A binder for the UPF0145 protein Ta0182 faces a mixed chemical surface. The site is built mostly from strands, where aromatic and aliphatic side chains lie among acids, arginines and backbone groups, so covering the greasy patches also means accommodating their polar neighbours. None of the binders here has been made or assayed; structures and outcomes alike are computed.

Target sequence: MSDVIMVNTEYIPGKRIVKVFGTIWGITVRSRGLGGNLVAGLRSLAGGEIKEYTKMLSDARNTAMERLQSAAEQIGANAVINVRFDSSDIGQVMTEIVAYGTAVLVEDVTDNIQRVGLS

Starting minibinder, 75 residues: SAEAKFFALLPEFRKARQKMFDDLFEKEPKLAAKLFEEYKKKHGGDDEETFNKFLASIMDKFSLLLKDKYQKRLQ

The binder meets the site with its first and third helices. Each trial mutates the current lead, the best design so far.

The first trial tries M59R, and modelled binding drops sharply. Binder Met59, in helix 3, nestles against target Val29, Ile90 and Met94, whereas the arginine variant has no reliable docked position. The likely cost is pushing a charge into a hydrophobic patch.

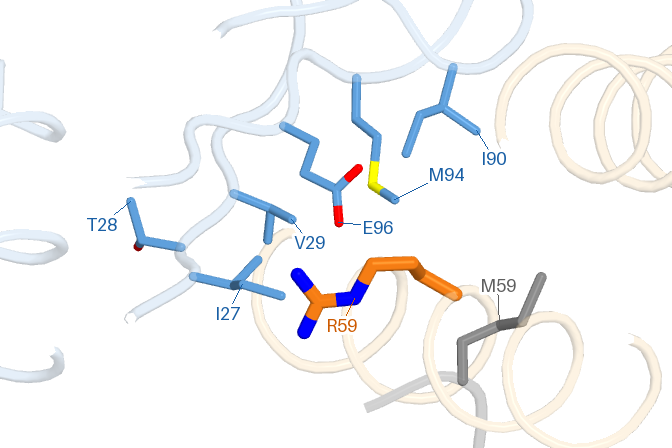
M59R near target Val29, Ile90 and Met94, with the old side chain gray, the new one orange and target residues blue. Each close-up shows one of several predicted models, with close polar atoms joined by dashes; the description keeps to bonds found in a majority of the models.

Predicted affinity after L9V stands above that of the current lead. Binder Leu9, in helix 1, has no lasting contact with the target, but valine rests against target Trp25. The shorter, branched side chain may fit the indole ring better. L9V is carried forward.

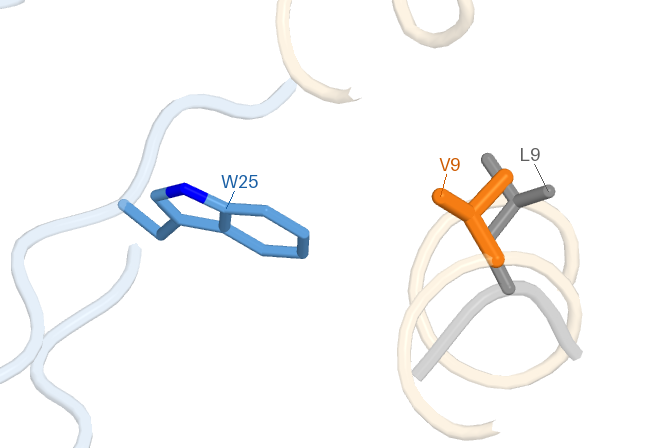
L9V beside target Trp25.

The binder bearing R14D is expected to engage the target far less tightly than the current lead does. Arg14 in helix 1 forms salt bridges with target Asp86 and Glu96; with aspartate, the binder cannot be placed with confidence. Reversing the charge probably turns attraction into repulsion.

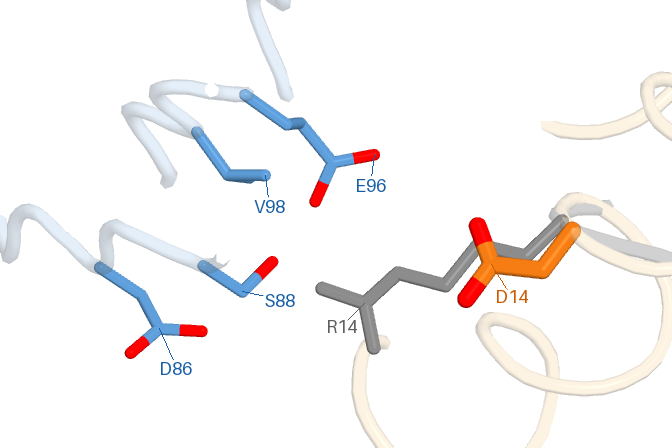
R14D, laid onto the earlier design's pose, near target Asp86 and Glu96.

Judged against the current lead, the F51Y variant's computed hold is firmer. The mutation adds a hydroxyl to a ring in helix 3, but neither ring steadily touches the target, so the contacts do not explain the gain. F51Y is kept.

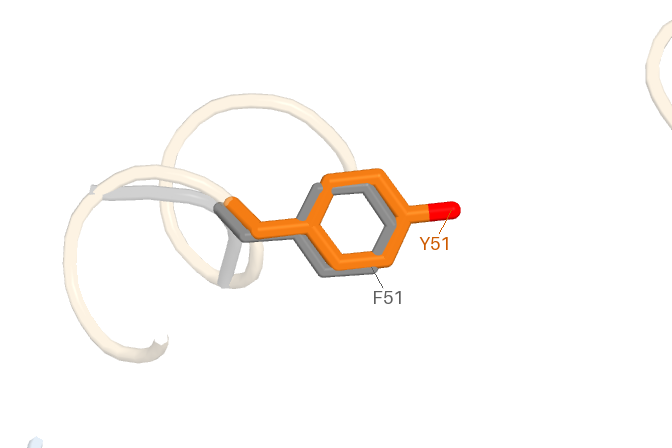
F51Y, with no target residue close enough to be drawn.

The model says R14Q/A56I greatly weakens the interface, leaving no dependable bound structure. Glutamine removes the charge that pairs binder Arg14 with target Glu96. Isoleucine adds bulk where binder Ala56 sits against target Val29, Arg30, Ser31 and Met94. This trial cannot separate the two effects.

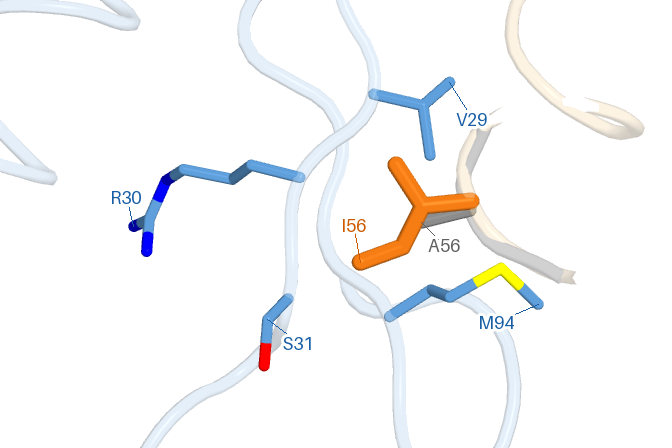
A56I among target Val29, Arg30, Ser31 and Met94.

With K67H, predicted binding rises. Lys67 in helix 3 leans on target Trp25 and hydrogen-bonds to target Gln74. Histidine keeps the packing but bonds to the backbone of Trp25 instead, while binder Asp60 gains a salt bridge with target Arg30. A compact ring that both packs and bonds may suit this spot, and K67H joins the lead.

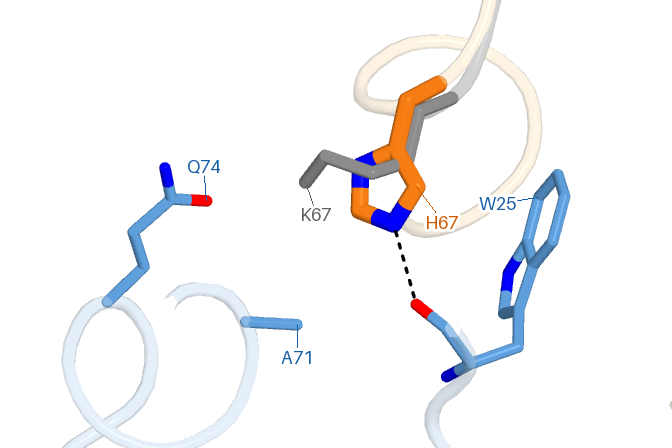
K67H near target Trp25, Ala71 and Gln74.

Computed affinity after Q71M/L74F falls below that of the current lead. At the end of helix 3, methionine touches target Ile24 and Trp25 but cannot replace the hydrogen bond from binder Gln71 to the backbone of target Thr23. Phenylalanine shifts the contact at binder position 74 from Thr23 to Trp25, and binder Asp60 loses target Arg30. Either mutation could be responsible.

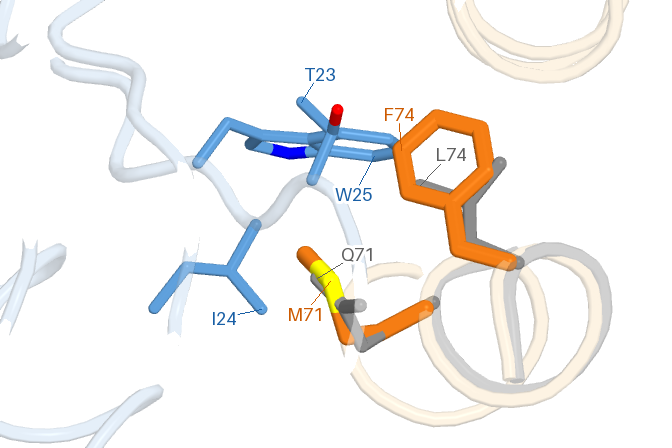
Q71M/L74F alongside target Thr23, Ile24 and Trp25.

The binder bearing E48L/D60W is predicted to grip much less tightly than the current lead. Binder Asp60 bridges target Arg30 and Arg67 and bonds to the backbone of target Val29; tryptophan merely lies against target Thr28 and Arg67. Binder Leu48 reaches target Leu34, where glutamate had no regular partner. Losing the polar network is a plausible cause, though the mutations arrive together.

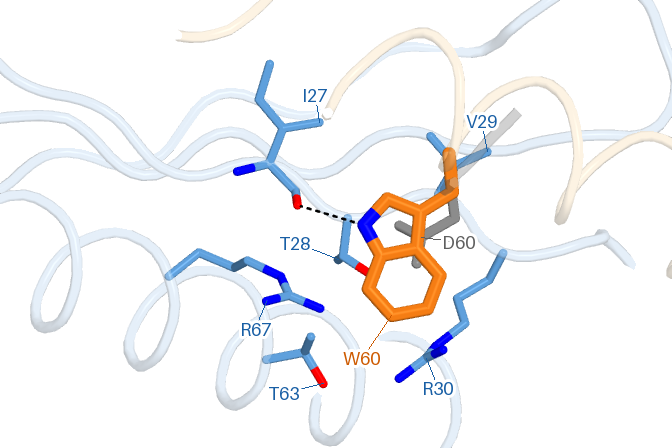
D60W near target Thr28, Val29, Arg30 and Arg67.

Against the current lead, the Q71H variant's modelled hold is about the same. Histidine still touches target Ile24 and adds packing on target Trp25, and its backbone hydrogen bond goes to Trp25 in place of target Thr23. Binder His67 meanwhile loses its own contacts with Trp25, so gains and losses may cancel. Gln71 stays.

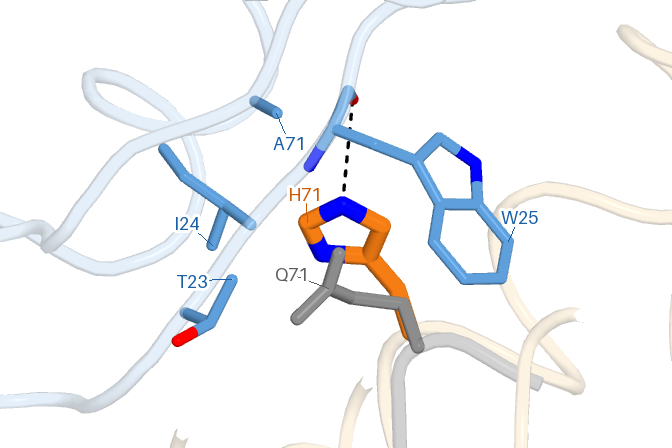
Q71H beside target Thr23, Ile24 and Trp25.

The model says A56I alone severely weakens the interface. Isoleucine meets the same target residues as alanine, but binder Lys53 leaves target Ser31 and binder Asp60 loses its bridge to target Arg30. New contacts, including binder Phe21 on target Met94, do not compensate. The extra bulk probably disturbs how helix 3 sits.

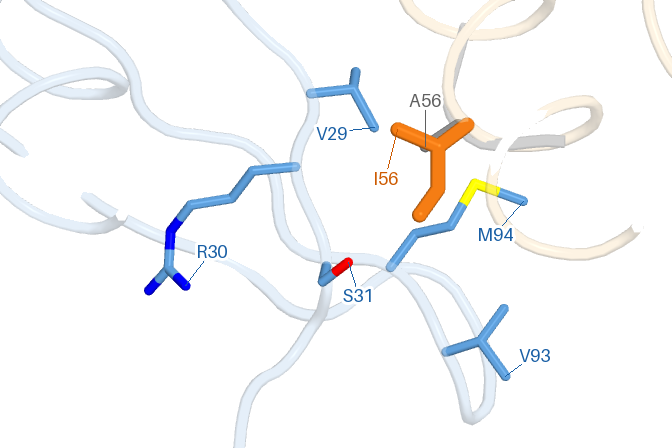
A56I against target Val29, Arg30, Ser31 and Met94.

The next trial tries D60Q, and computed binding drops. Glutamine hydrogen-bonds to the backbone of target Ile27 and Val29, but a neutral amide cannot keep aspartate's salt bridges with target Arg30 and Arg67. Hydrogen bonding alone appears to be no substitute for charge here.

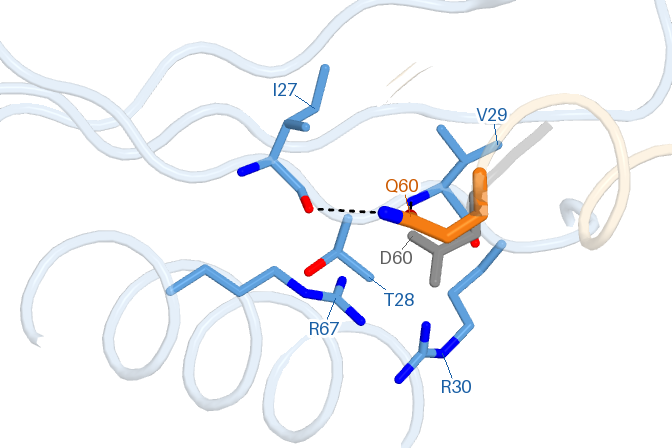
D60Q near target Ile27, Val29, Arg30 and Arg67.

Predicted affinity after R17H stands far below that of the current lead. Arg17 in helix 1 forms a salt bridge with target Glu96, whereas histidine only grazes that acid and target Val29. Shorter and mostly neutral, it probably lacks both the reach and the charge for this pairing.

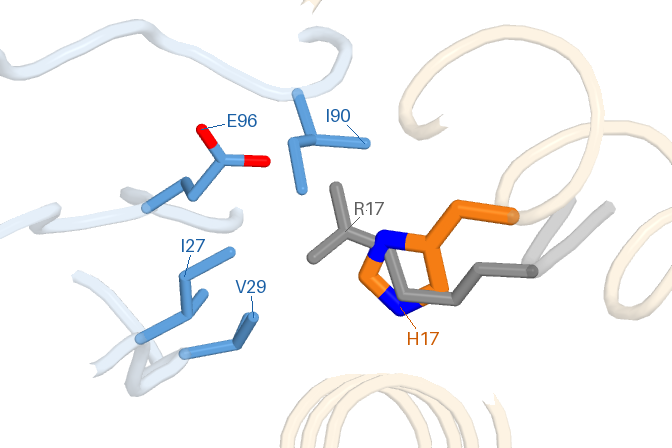
R17H near target Val29 and Glu96.

The binder bearing D60F is expected to engage less tightly than the current lead. Phenylalanine rests on target Thr28 and Val29 but gives up the salt bridges and the backbone hydrogen bond. Like the glutamine and tryptophan variants, this one suggests that the nearby target arginines favor an acid.

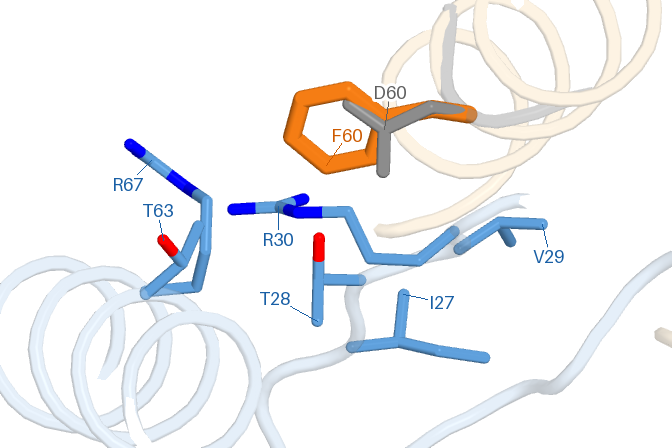
D60F among target Thr28, Val29, Arg30 and Arg67.

Compared with the current lead, the E48L/Q71K variant's predicted hold is much looser. Binder Leu48 again touches target Leu34. Lysine bonds to target Gln74, abandoning glutamine's contacts with target Ile24 and the Thr23 backbone. That may unfasten the end of helix 3 from the strand, though this trial alone cannot assign the loss.

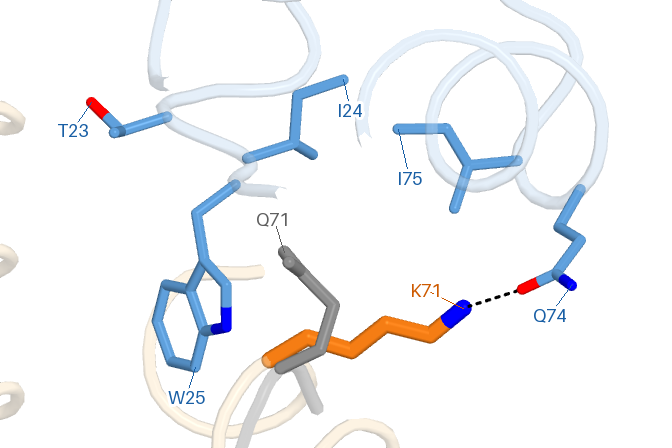
Q71K near target Thr23, Ile24 and Gln74.

The model says E48L by itself leaves the interface about as strong as before. Neither glutamate nor leucine holds a steady target contact here, and the mutation is not kept. This control points to D60W and Q71K as the likely main causes of loss when each is paired with E48L.

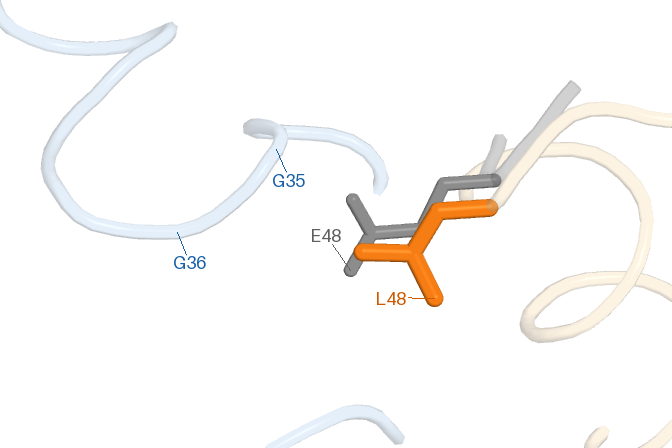
E48L near target Gly35 and Gly36.

With R17H/H67E, modelled binding drops steeply, and no convincing complex emerges. The pair removes binder Arg17, the partner of target Glu96, and binder His67, which packs and bonds at target Trp25. R17H is very costly alone, so the effect of H67E remains unknown.

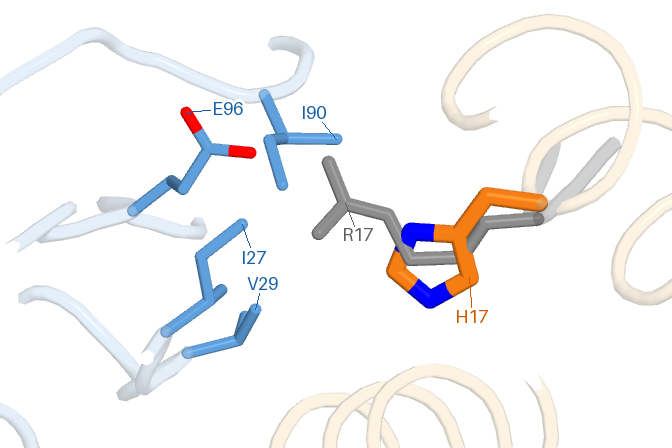
R17H, laid onto the earlier design's pose, near target Val29 and Glu96.

Computed affinity after E3M/P11A stands above that of the current lead. Binder Glu3 only brushes target Thr23 and Tyr100, while methionine settles on Tyr100 and binder Phe7 loses its contact with that ring. Binder position 11 has no steady target contact either way, though replacing proline may stabilize helix 1. Both mutations are kept, and neither can be credited separately.

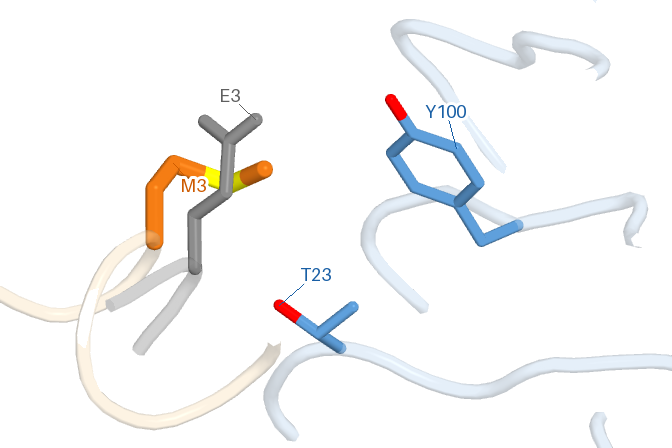
E3M beside target Thr23 and Tyr100.

The best design overall carries E3M/L9V/P11A/F51Y/K67H. Its interface is confidently modelled, and its predicted binding is far better than that of the start.

Final sequence: SAMAKFFAVLAEFRKARQKMFDDLFEKEPKLAAKLFEEYKKKHGGDDEETYNKFLASIMDKFSLLLHDKYQKRLQ

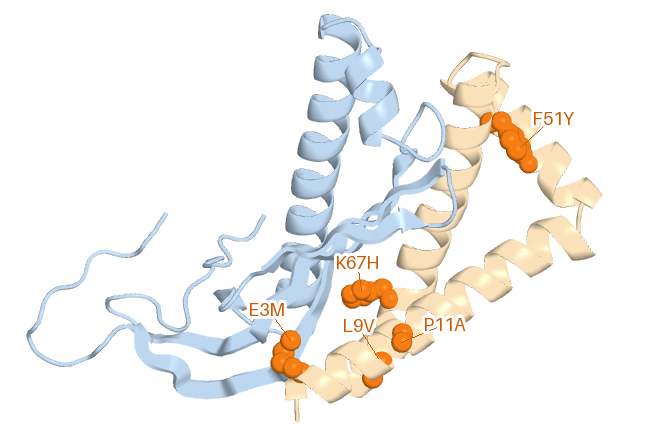
The final complex, with the target pale blue, the binder pale orange and side chains that differ from the start as orange spheres.

The predictions favor a binder that matches this target's charges: long, positive arginines at binder positions 14 and 17 facing target Glu96, and aspartate at 60 facing target Arg30 and Arg67. Nearby, they favor a small alanine at binder position 56 and a hydrophobic methionine at 59, over target Val29 and Met94.

Around target Trp25, the favored design packs binder Phe6, Val9, Phe13, Tyr70 and Leu74, with binder Met3 on target Tyr100. Binder positions 67 and 71 do best with side chains that hydrogen-bond to the strand's backbone: histidine at 67, and glutamine or histidine at 71. Binder Tyr51 is favored without any steady target contact. The predictions argue against reversing or removing the paired charges, adding bulk at binder position 56, and placing a positive charge at 59 or, probably, at 71.